# Designing a minibinder for photosynthetic NDH subunit of lumenal location 1

Target sequence: MKRRWMLVATGALVSGLLHSTSASAEGVPDNYRAFVDYEDGYSYYYPSDWRDFDFLGHDSAFKDRFAALQHVRVCFIPTDKKDIRDLGPMEEAIFDLVKDVYAAPTQVPTIYEMQERTIDGKNYWTFEYELTLPSFSRTAFATIAIGNGRYYTLVVGANERRWTRVRSKLKVVADSFRMLDI

Starting binder sequence: MIIEADLTIRGDLPTPFDVDYAFPVAFIEAGIDSDDYRLMGISAERLSGRRWRFSFDIKPVNEPDDDQ

Structure prediction before any mutation:
Amino acid sequence: MKRRWMLVATGALVSGLLHSTSASAEGVPDNYRAFVDYEDGYSYYYPSDWRDFDFLGHDSAFKDRFAALQHVRVCFIPTDKKDIRDLGPMEEAIFDLVKDVYAAPTQVPTIYEMQERTIDGKNYWTFEYELTLPSFSRTAFATIAIGNGRYYTLVVGANERRWTRVRSKLKVVADSFRMLDI
Amino acid sequence: MIIEADLTIRGDLPTPFDVDYAFPVAFIEAGIDSDDYRLMGISAERLSGRRWRFSFDIKPVNEPDDDQ
């Protein structure tokens, strides 16, 4: 059973609601909702018209109603590392992850940009990558972070025909990932 | 409808990235365009050892939305 906080634009039916949930909603950009998992220690924004989805092997996921390859997913594994910088220099670590973990042997990886952000003393690495097959390509943002004894990964992507149109929307999702202390 | 990709994975159990790779492979092998379909479900079944079948339940985007 997943425990989630969802900021709902249509919650006008509950007249007794006070300010705590409303204050959280005021921080969420227009046309996005927040997914908050206090048990597993993370949150992110997703487009408000996306739907909850059981993406095999992920703790949470949301997908576009129509575009099969357009979705956000979060997973985590245990780690004894304390911070994402413990993986080593960012560029080398990200390159090794994409090449050795994300890409299948038949895919050609390309990495377009990488960024570190420090928020409330926590470090987050966000990067844009493309995995290419001869007849198909998929581009995504990933955000990775270490906290709570966990290595978290968020991925949000689309196929190559959609990427230019949706990139800025999906970057909002990737940049919104936050770890919550548990 | 169900489309599939059979893969040999690196570890004992599928990771999220094995699923992420299997998905476009299933569309390629079925000869259909992912932009014409919406995803309804995912499952995985071990065939033998590290050989797995990933199955994707898809529906044409032009069918009525029953999300209500």
């Amino acid at each position: 059973m997943k425990r989630r906080w969802m900021l709902v634009a249509t919650g006008a039916l509950v007249s007794g609601l006070l300010h705590s949930t409303s204050a959280s909603a005021e921080g969420v950009p227009d046309n996005y909702r927040a997914f908050v998992d206090y048990e597993d220690g993370y949150s992110y924004y997703y487009p408000s018209d996306w739907r909850d989805f059981d993406f095999l092997g992920h703790d949470s996921a949301f997908k576009d109603r129509f575009a099969a390859l357009q979705h956000v997913r979060v997973c985590f594994i245990p780690t004894d590392k304390k911070d994402i910088r413990d993986l080593g220099p960012m560029e080398e670590a990200i390159f090794d992850l994409v090449k050795d973990v994300y890409a299948a042997p038949t895919q050609v990886p390309t990495i377009y940009e990488m960024q570190e952000r420090t928020i409330d003393g926590k470090n987050y690495w966000t990067f844009e990558y493309e995995l290419t097959l001869p007849s198909f390509s998929r581009t995504a943002f990933a955000t990775i972070a270490i906290g709570n004894g966990r290595y978290y990964t968020l991925v949000v992507g689309a196929n190559e025909r959609r990427w230019t149109r949706v990139r800025s929307k999906l970057k909002v999702v990737a940049d919104s990932f936050r770890m919550l202390d548990i | 409808m169900i489309i599939e990709a059979d893969l040999t994975i690196r570890g004992d159990l599928p990771t999220p990235f094995d699923v992420d790779y299997a998905f476009p492979v299933a569309f390629i092998e079925a000869g259909i365009d992912s932009d014409d379909y919406r995803l309804m479900g995912i499952s995985a079944e071990r065939l033998s050892g590290r050989r797995w079948r990933f199955s994707f339940d898809i529906k044409p985007v032009n069918e009525p939305d029953d999300d209500q």

The target was the chloroplast protein photosynthetic NDH subunit of lumenal location 1, from flowering plants. The site combined hydrophobic residues, including Phe53, Phe55, Leu69, Tyr102 and Phe136, with basic ones such as Arg73, Arg138, Arg161 and Arg162. The 68-residue binder met it with a helix, its second strand and nearby loops.

Nothing was tested at the bench: all structures and effects on binding were model predictions. Each round mutated the best design so far and was compared with it.

## The second strand and the helix face

Round 1 changed binder Ser43 to Arg, which was predicted to be beneficial. Both side chains, on the second strand, only grazed target Leu56, so the contacts did not explain the gain. Arg43 was carried forward.

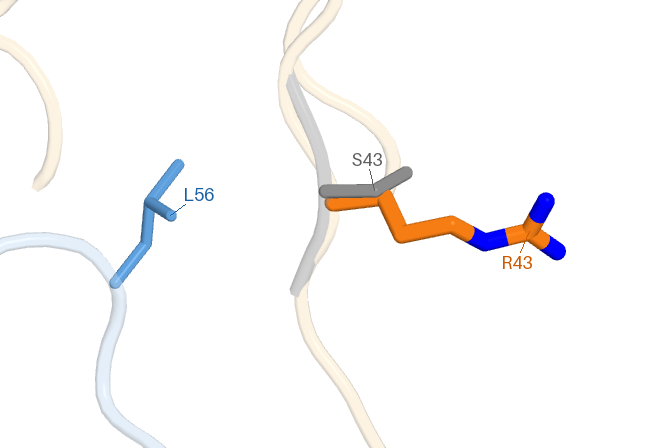
Binder Ser43 to Arg beside target Leu56, with the old side chain gray, the new one orange and target residues blue. In every panel, a dashed line is a polar contact in that particular model; a bond that most other predictions lack is treated as absent in the text.

Round 2 combined Ile2 to Val with Phe27 to Leu, and the design ranked higher. Position 2, on the first strand, made no lasting target contact in either form. In the helix, Phe27 had rested on target Ala68, whereas Leu27 lay against target Phe136. Binder Ser34 also gained a hydrogen bond to target Asn159. The smaller side chain may have fitted better, but neither mutation was tested alone. Both were kept.

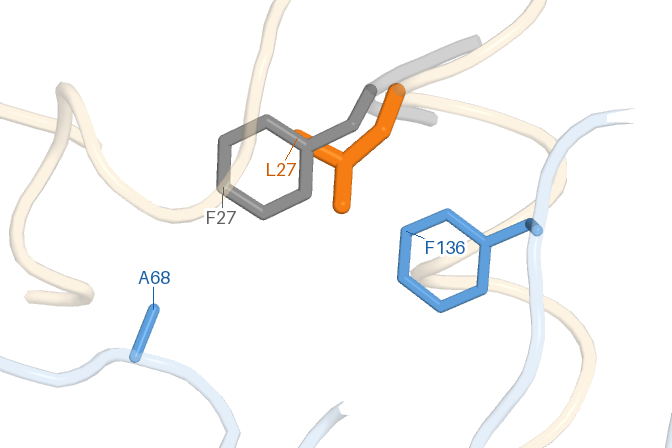
Binder Phe27 to Leu, with target Ala68 and Phe136.

In round 3, Phe17 to Met and Arg38 to Tyr were predicted to be strongly deleterious. Binder Phe17 had packed from the helix against target Tyr102 and Val155, and Arg38 from the strand against target Phe66. The variant could not be placed reliably on the target, leaving no new contacts to interpret.

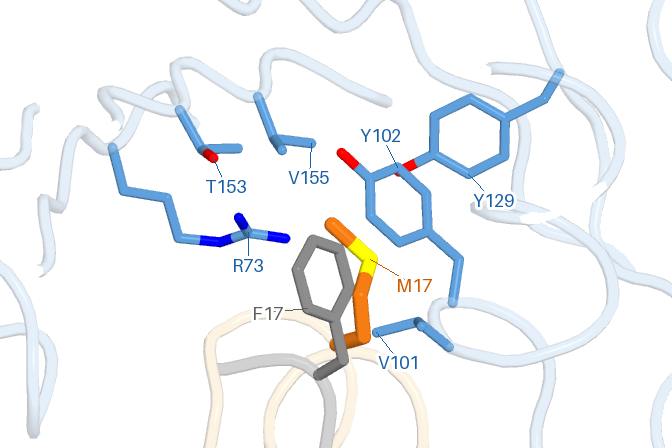
Binder Phe17 to Met, with target residues including Val101, Tyr102 and Val155.

Round 4 paired Phe17 to Tyr with Ser34 to Asn, and ranked lower. Binder Tyr17 still met target Tyr102 but touched Val101 in place of Val155. In the loop, Asn34 lost serine's packing on target Leu69 and its hydrogen bond to Asn159, while binder Asp33 and Asp35 lost their salt bridges to target Arg161. Either a hydroxyl in a hydrophobic patch or a disturbed loop could have been responsible.

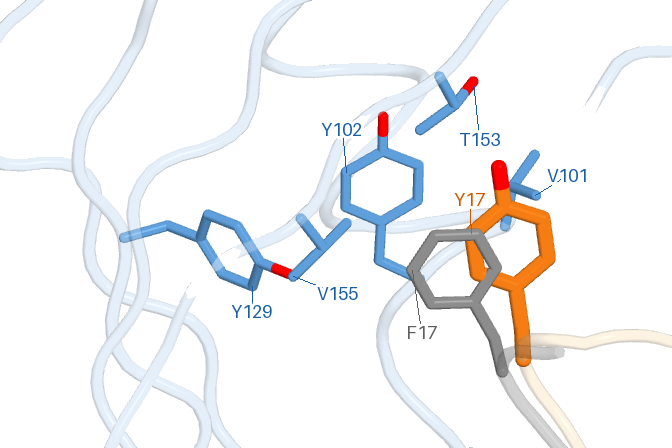
Binder Phe17 to Tyr, with target residues including Val101, Tyr102 and Val155.

Phe23 to Trp and Asp65 to Leu, in round 5, were predicted to impair binding severely. Binder Trp23 kept the contacts with target Ala68 and Leu69, and loop position 65 was marginal before and after. However, binder Pro16, Ile28 and Ser34 lost packing on target Cys75, Phe136 and Leu69, respectively. The larger ring may have shifted the helix.

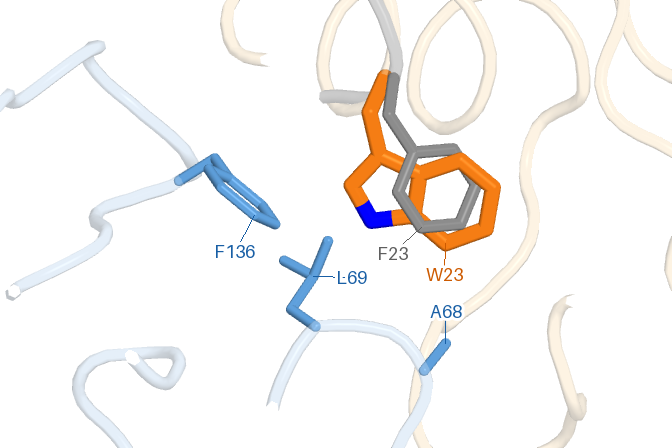
Binder Phe23 to Trp, with target Ala68, Leu69 and Phe136.

## The loops and their neighbors

Round 6 repeated Phe17 to Tyr, now with Asp35 to Ala, and ranked far lower. Binder Tyr17 behaved as before. Asp35 had formed a hydrogen bond to target Asn159 and salt bridges to Arg161 and Arg162, all of which alanine lost. The steeper fall than in round 4 suggested that removing this carboxylate cost more than replacing Ser34.

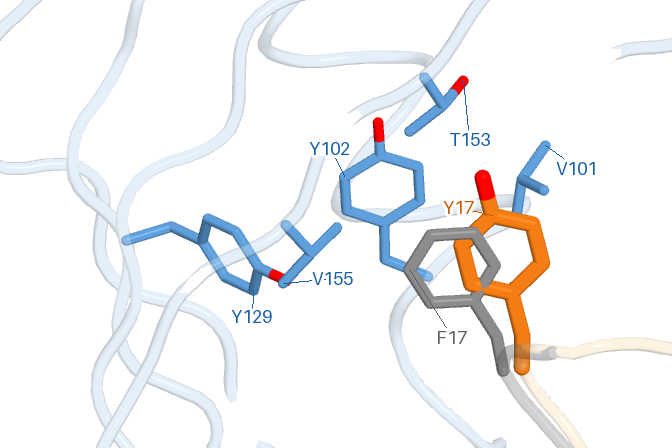
Binder Phe17 to Tyr, with target residues including Tyr102, Thr153 and Val155.

Round 7 introduced Arg10 to Tyr and Arg38 to Phe, with a strongly deleterious predicted effect. Binder Arg10, in a loop, had hydrogen-bonded to the backbone of target Asp100 and Ala103, and Arg38 had lain against target Phe66. No dependable binding pose emerged. As in round 3, an aromatic residue at position 38 accompanied the loss, though a second mutation clouded both cases.

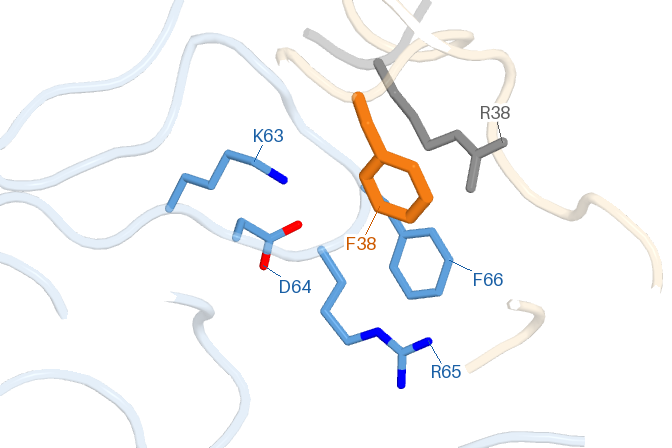
Binder Arg38 to Phe, with target Lys63, Asp64, Arg65 and Phe66.

In round 8, the loop mutations Asp33 to Tyr and Val61 to Met ranked much lower. Binder Met61 packed against target Phe66, which valine had only brushed. Tyr33 exchanged a salt bridge to target Arg161 for packing on Ser135, and binder Ser34 lost its hold on target Leu69 and Asn159. Binder Asp36 took up a bridge to Arg161, but this apparently did not make up for the rearranged loop.

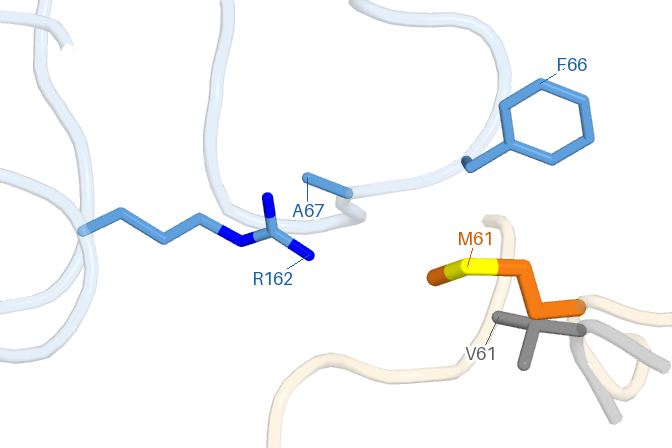
Binder Val61 to Met, with target Phe66, Ala67 and Arg162.

## The interface rim and the helix center

Arg43 to Glu, in round 9, was predicted to be neutral. Like arginine, binder Glu43 scarcely reached target Leu56. Since reversing the charge made little difference, positive charge probably did not explain the gain in round 1. Arg43 stayed.

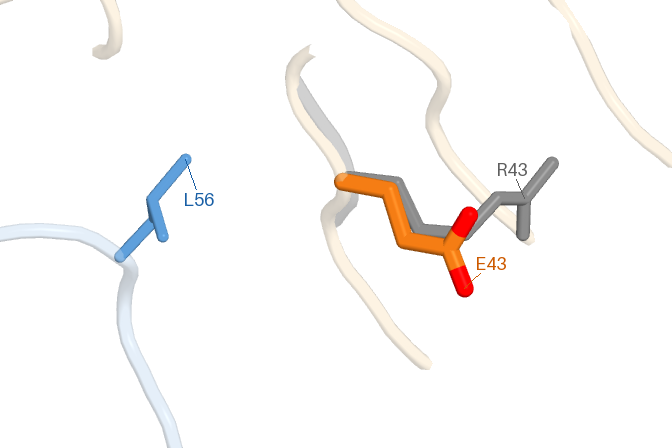
Binder Arg43 to Glu, beside target Leu56.

Round 10 made Leu13 to Glu and Tyr21 to Asp, which together were predicted to improve binding. Loop position 13 had no persistent target contact either way. In the helix, Tyr21 had packed against target Ala104, Gln107 and Leu133 and hydrogen-bonded to Thr106. Asp21 kept the Ala104 packing, hydrogen-bonded to that residue's backbone and formed a salt bridge with target Arg138. Binder Phe17 meanwhile traded target Val155 for Val101 and Thr153. Charge pairing was a plausible source of the gain, although Asp21 was not tested separately. Both mutations were carried forward.

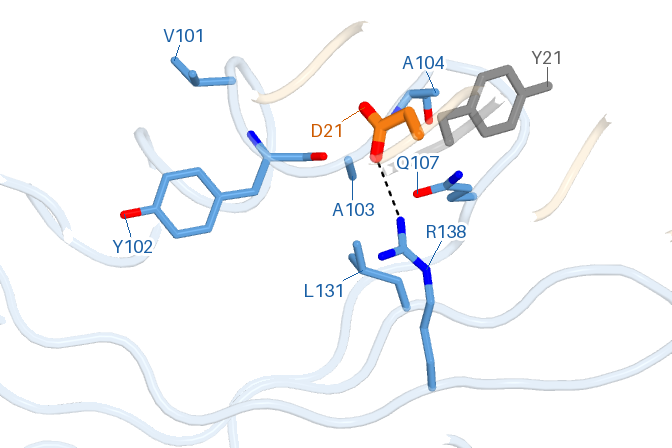
Binder Tyr21 to Asp, with target residues including Ala104, Gln107 and Arg138.

Round 11 joined Asp35 to Gln with Leu39 to Tyr, and ranked far lower. Binder Asp35 had engaged target Asn159, Arg161 and Arg162, while Leu39 had packed on target Phe53 and made a backbone hydrogen bond with Lys63. The model found no trustworthy pose. Lost charge, added bulk on the strand, or both may have been the cause.

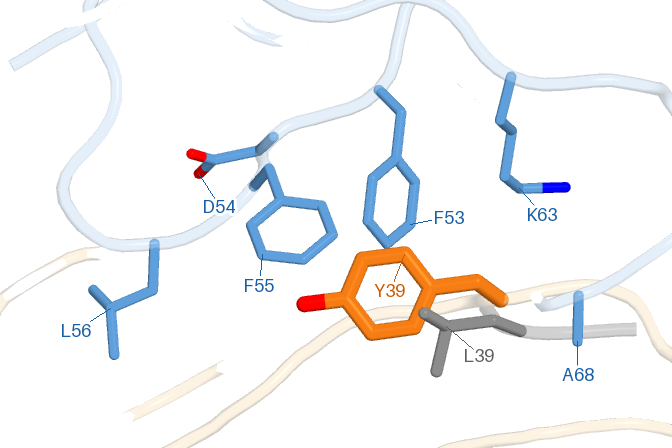
Binder Leu39 to Tyr, with the variant overlaid on the earlier pose, near target residues including Phe53, Phe55 and Lys63.

## Packing along the helix and strand

Pro24 to Met was predicted to be deleterious in round 12. Binder Met24 kept proline's contacts with target Leu133, Phe136 and Arg138 and added Leu69. Yet binder Phe17 lost target Thr153, Asp20 lost packing on target Arg73, and Asp21 lost its hydrogen bond to target Ala104. The longer side chain seemed to gain local contact at the expense of the helix's overall fit.

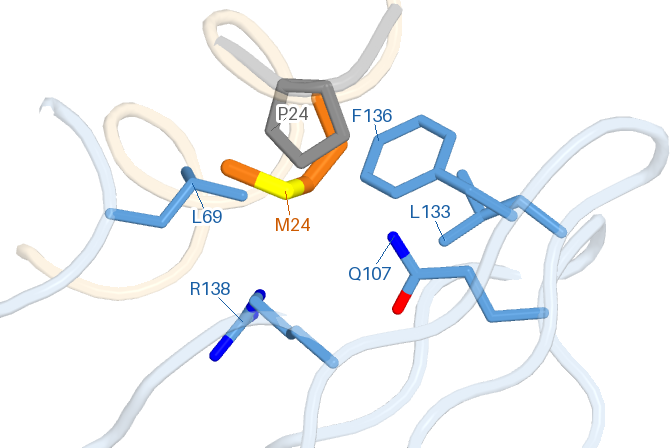
Binder Pro24 to Met, with target residues including Leu69, Leu133, Phe136 and Arg138.

In round 13, Val19 to Trp was predicted to impair binding greatly. Binder Val19 had packed against target Phe55 and Leu56. Tryptophan kept Leu56 and hydrogen-bonded to its backbone, but gave up Phe55. Binder Pro16, Phe17 and Asp20 also lost packing, suggesting that the indole was too large for this face of the helix.

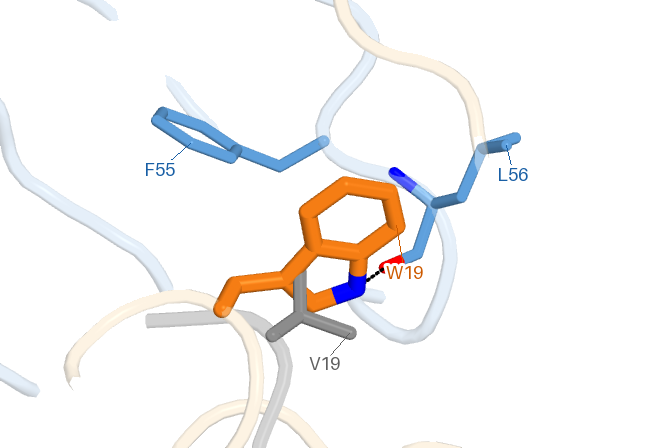
Binder Val19 to Trp, with target Phe55 and Leu56.

Round 14 tried Ile28 to Leu with Gly41 to Tyr, and the pair ranked lower. Binder Ile28 had packed from the helix against target Leu133 and Phe136, whereas leucine merely skimmed Pro134 and Ser135. On the strand, Tyr41 hardly reached target Phe53, just as glycine had. Isoleucine's branching may have suited the patch better.

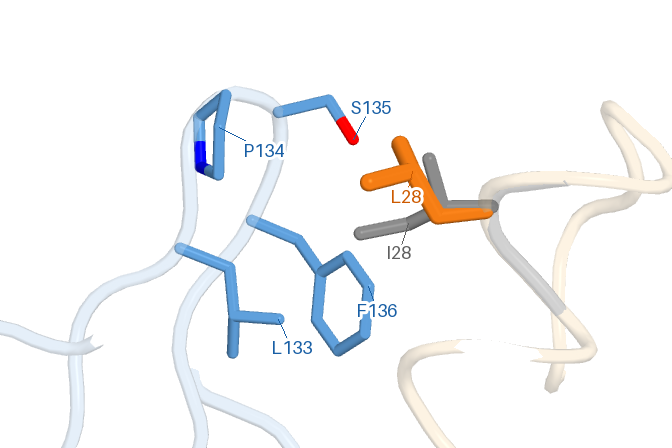
Binder Ile28 to Leu, with target Leu133, Pro134, Ser135 and Phe136.

Pro16 to His and Met40 to Val, in round 15, were predicted to be highly deleterious. Binder Pro16 had nestled against target Gly57, His58 and Cys75, of which histidine kept only Cys75. Binder Asp21 also lost its contacts with target Ala104. Strand position 40 stayed peripheral, so a poorly seated helix was the likelier explanation.

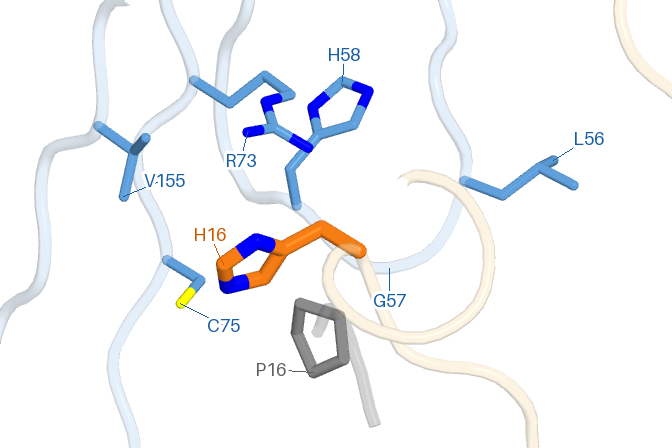
Binder Pro16 to His, with target residues including Gly57, His58 and Cys75.

Round 16 combined Ile28 to Met with Tyr37 to Glu, and ranked lower. Binder Met28 left target Leu133 and Phe136 for Pro134. On the strand, Glu37 made backbone hydrogen bonds with target Phe66 and Ala68, which tyrosine had barely approached, but binder Asp33 and Ser34 lost their contacts. Either mutation could have accounted for the decline.

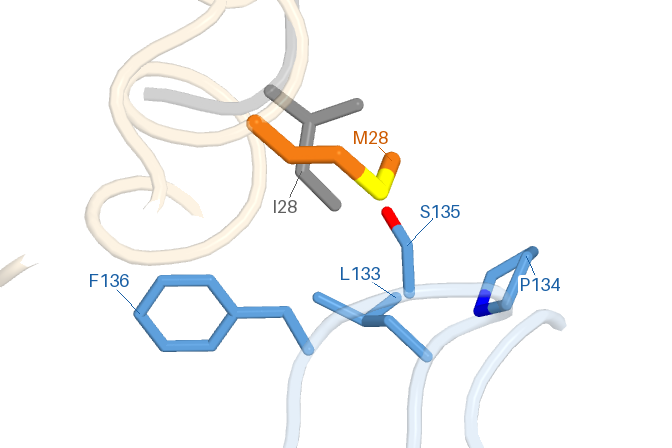
Binder Ile28 to Met, with target Leu133, Pro134, Ser135 and Phe136.

Round 17 changed Arg43 to Lys and left the ranking essentially unchanged. Contact with target Leu56 remained slight, and binder Asp65 lost a salt bridge to target Arg51 at no evident cost. Arg43 was retained.

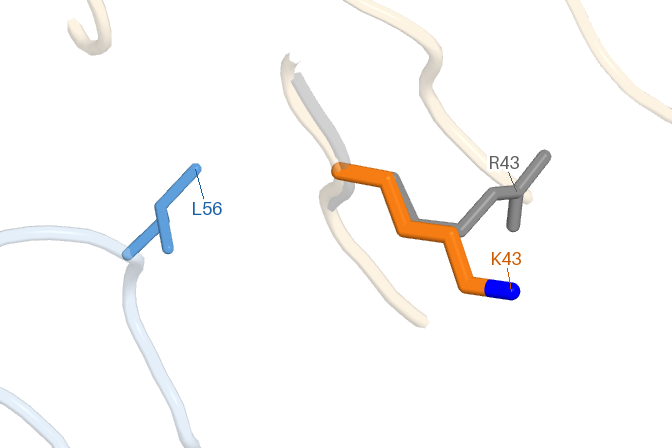
Binder Arg43 to Lys, beside target Leu56.

## What this target wants from a binder

The best design came from round 10 and carried Ile2 to Val, Leu13 to Glu, Tyr21 to Asp, Phe27 to Leu and Ser43 to Arg. It ranked far higher than the start, with a confidently predicted interface.

Final binder sequence: MVIEADLTIRGDEPTPFDVDDAFPVALIEAGIDSDDYRLMGIRAERLSGRRWRFSFDIKPVNEPDDDQ

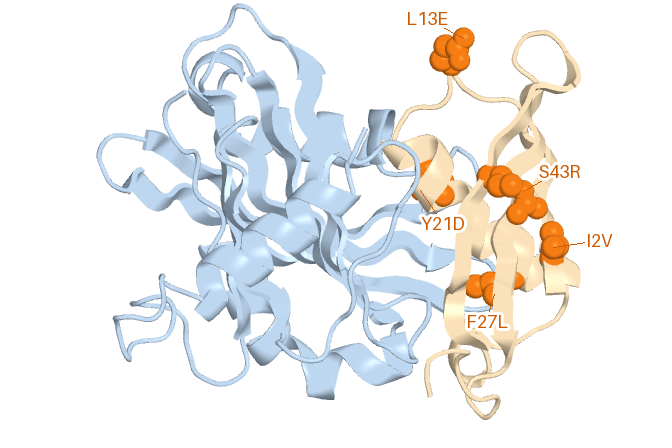
The final complex, with the target pale blue, the binder pale orange and the side chains that differ from the start as orange spheres.

The predictions favored a closely fitted hydrophobic helix. Compact binder Pro16, Val19 and Pro24 lay against target His58, Phe55 and Phe136, respectively. Binder Phe17 met target Val101 and Tyr102, Phe23 and Leu27 covered target Leu69, and branched Ile28 reached target Leu133 and Phe136. On the strand, aliphatic Leu39 and Ile42 covered target Phe53, and Arg38 lay along target Phe66.

They also favored acidic side chains opposite the target's arginines: binder Asp20 facing Arg73 and Arg138, Asp21 facing Arg138, Asp33 facing Arg161, and Asp35 facing Arg161 and Arg162. A small polar Ser34 linked the loop to target Asn159. Binder position 43 accepted long side chains of either charge.

The clearest thing to avoid was extra bulk at binder positions 19 and 24, where single mutations were predicted to impair binding. Paired mutations also argued, less directly, against enlarging positions 16, 23 or 39, replacing Phe17 or Ile28, putting a ring at 38, or removing the charge at 33 or 35. In these models, a new local contact seldom paid for disturbing the fit of the helix or the acidic loop.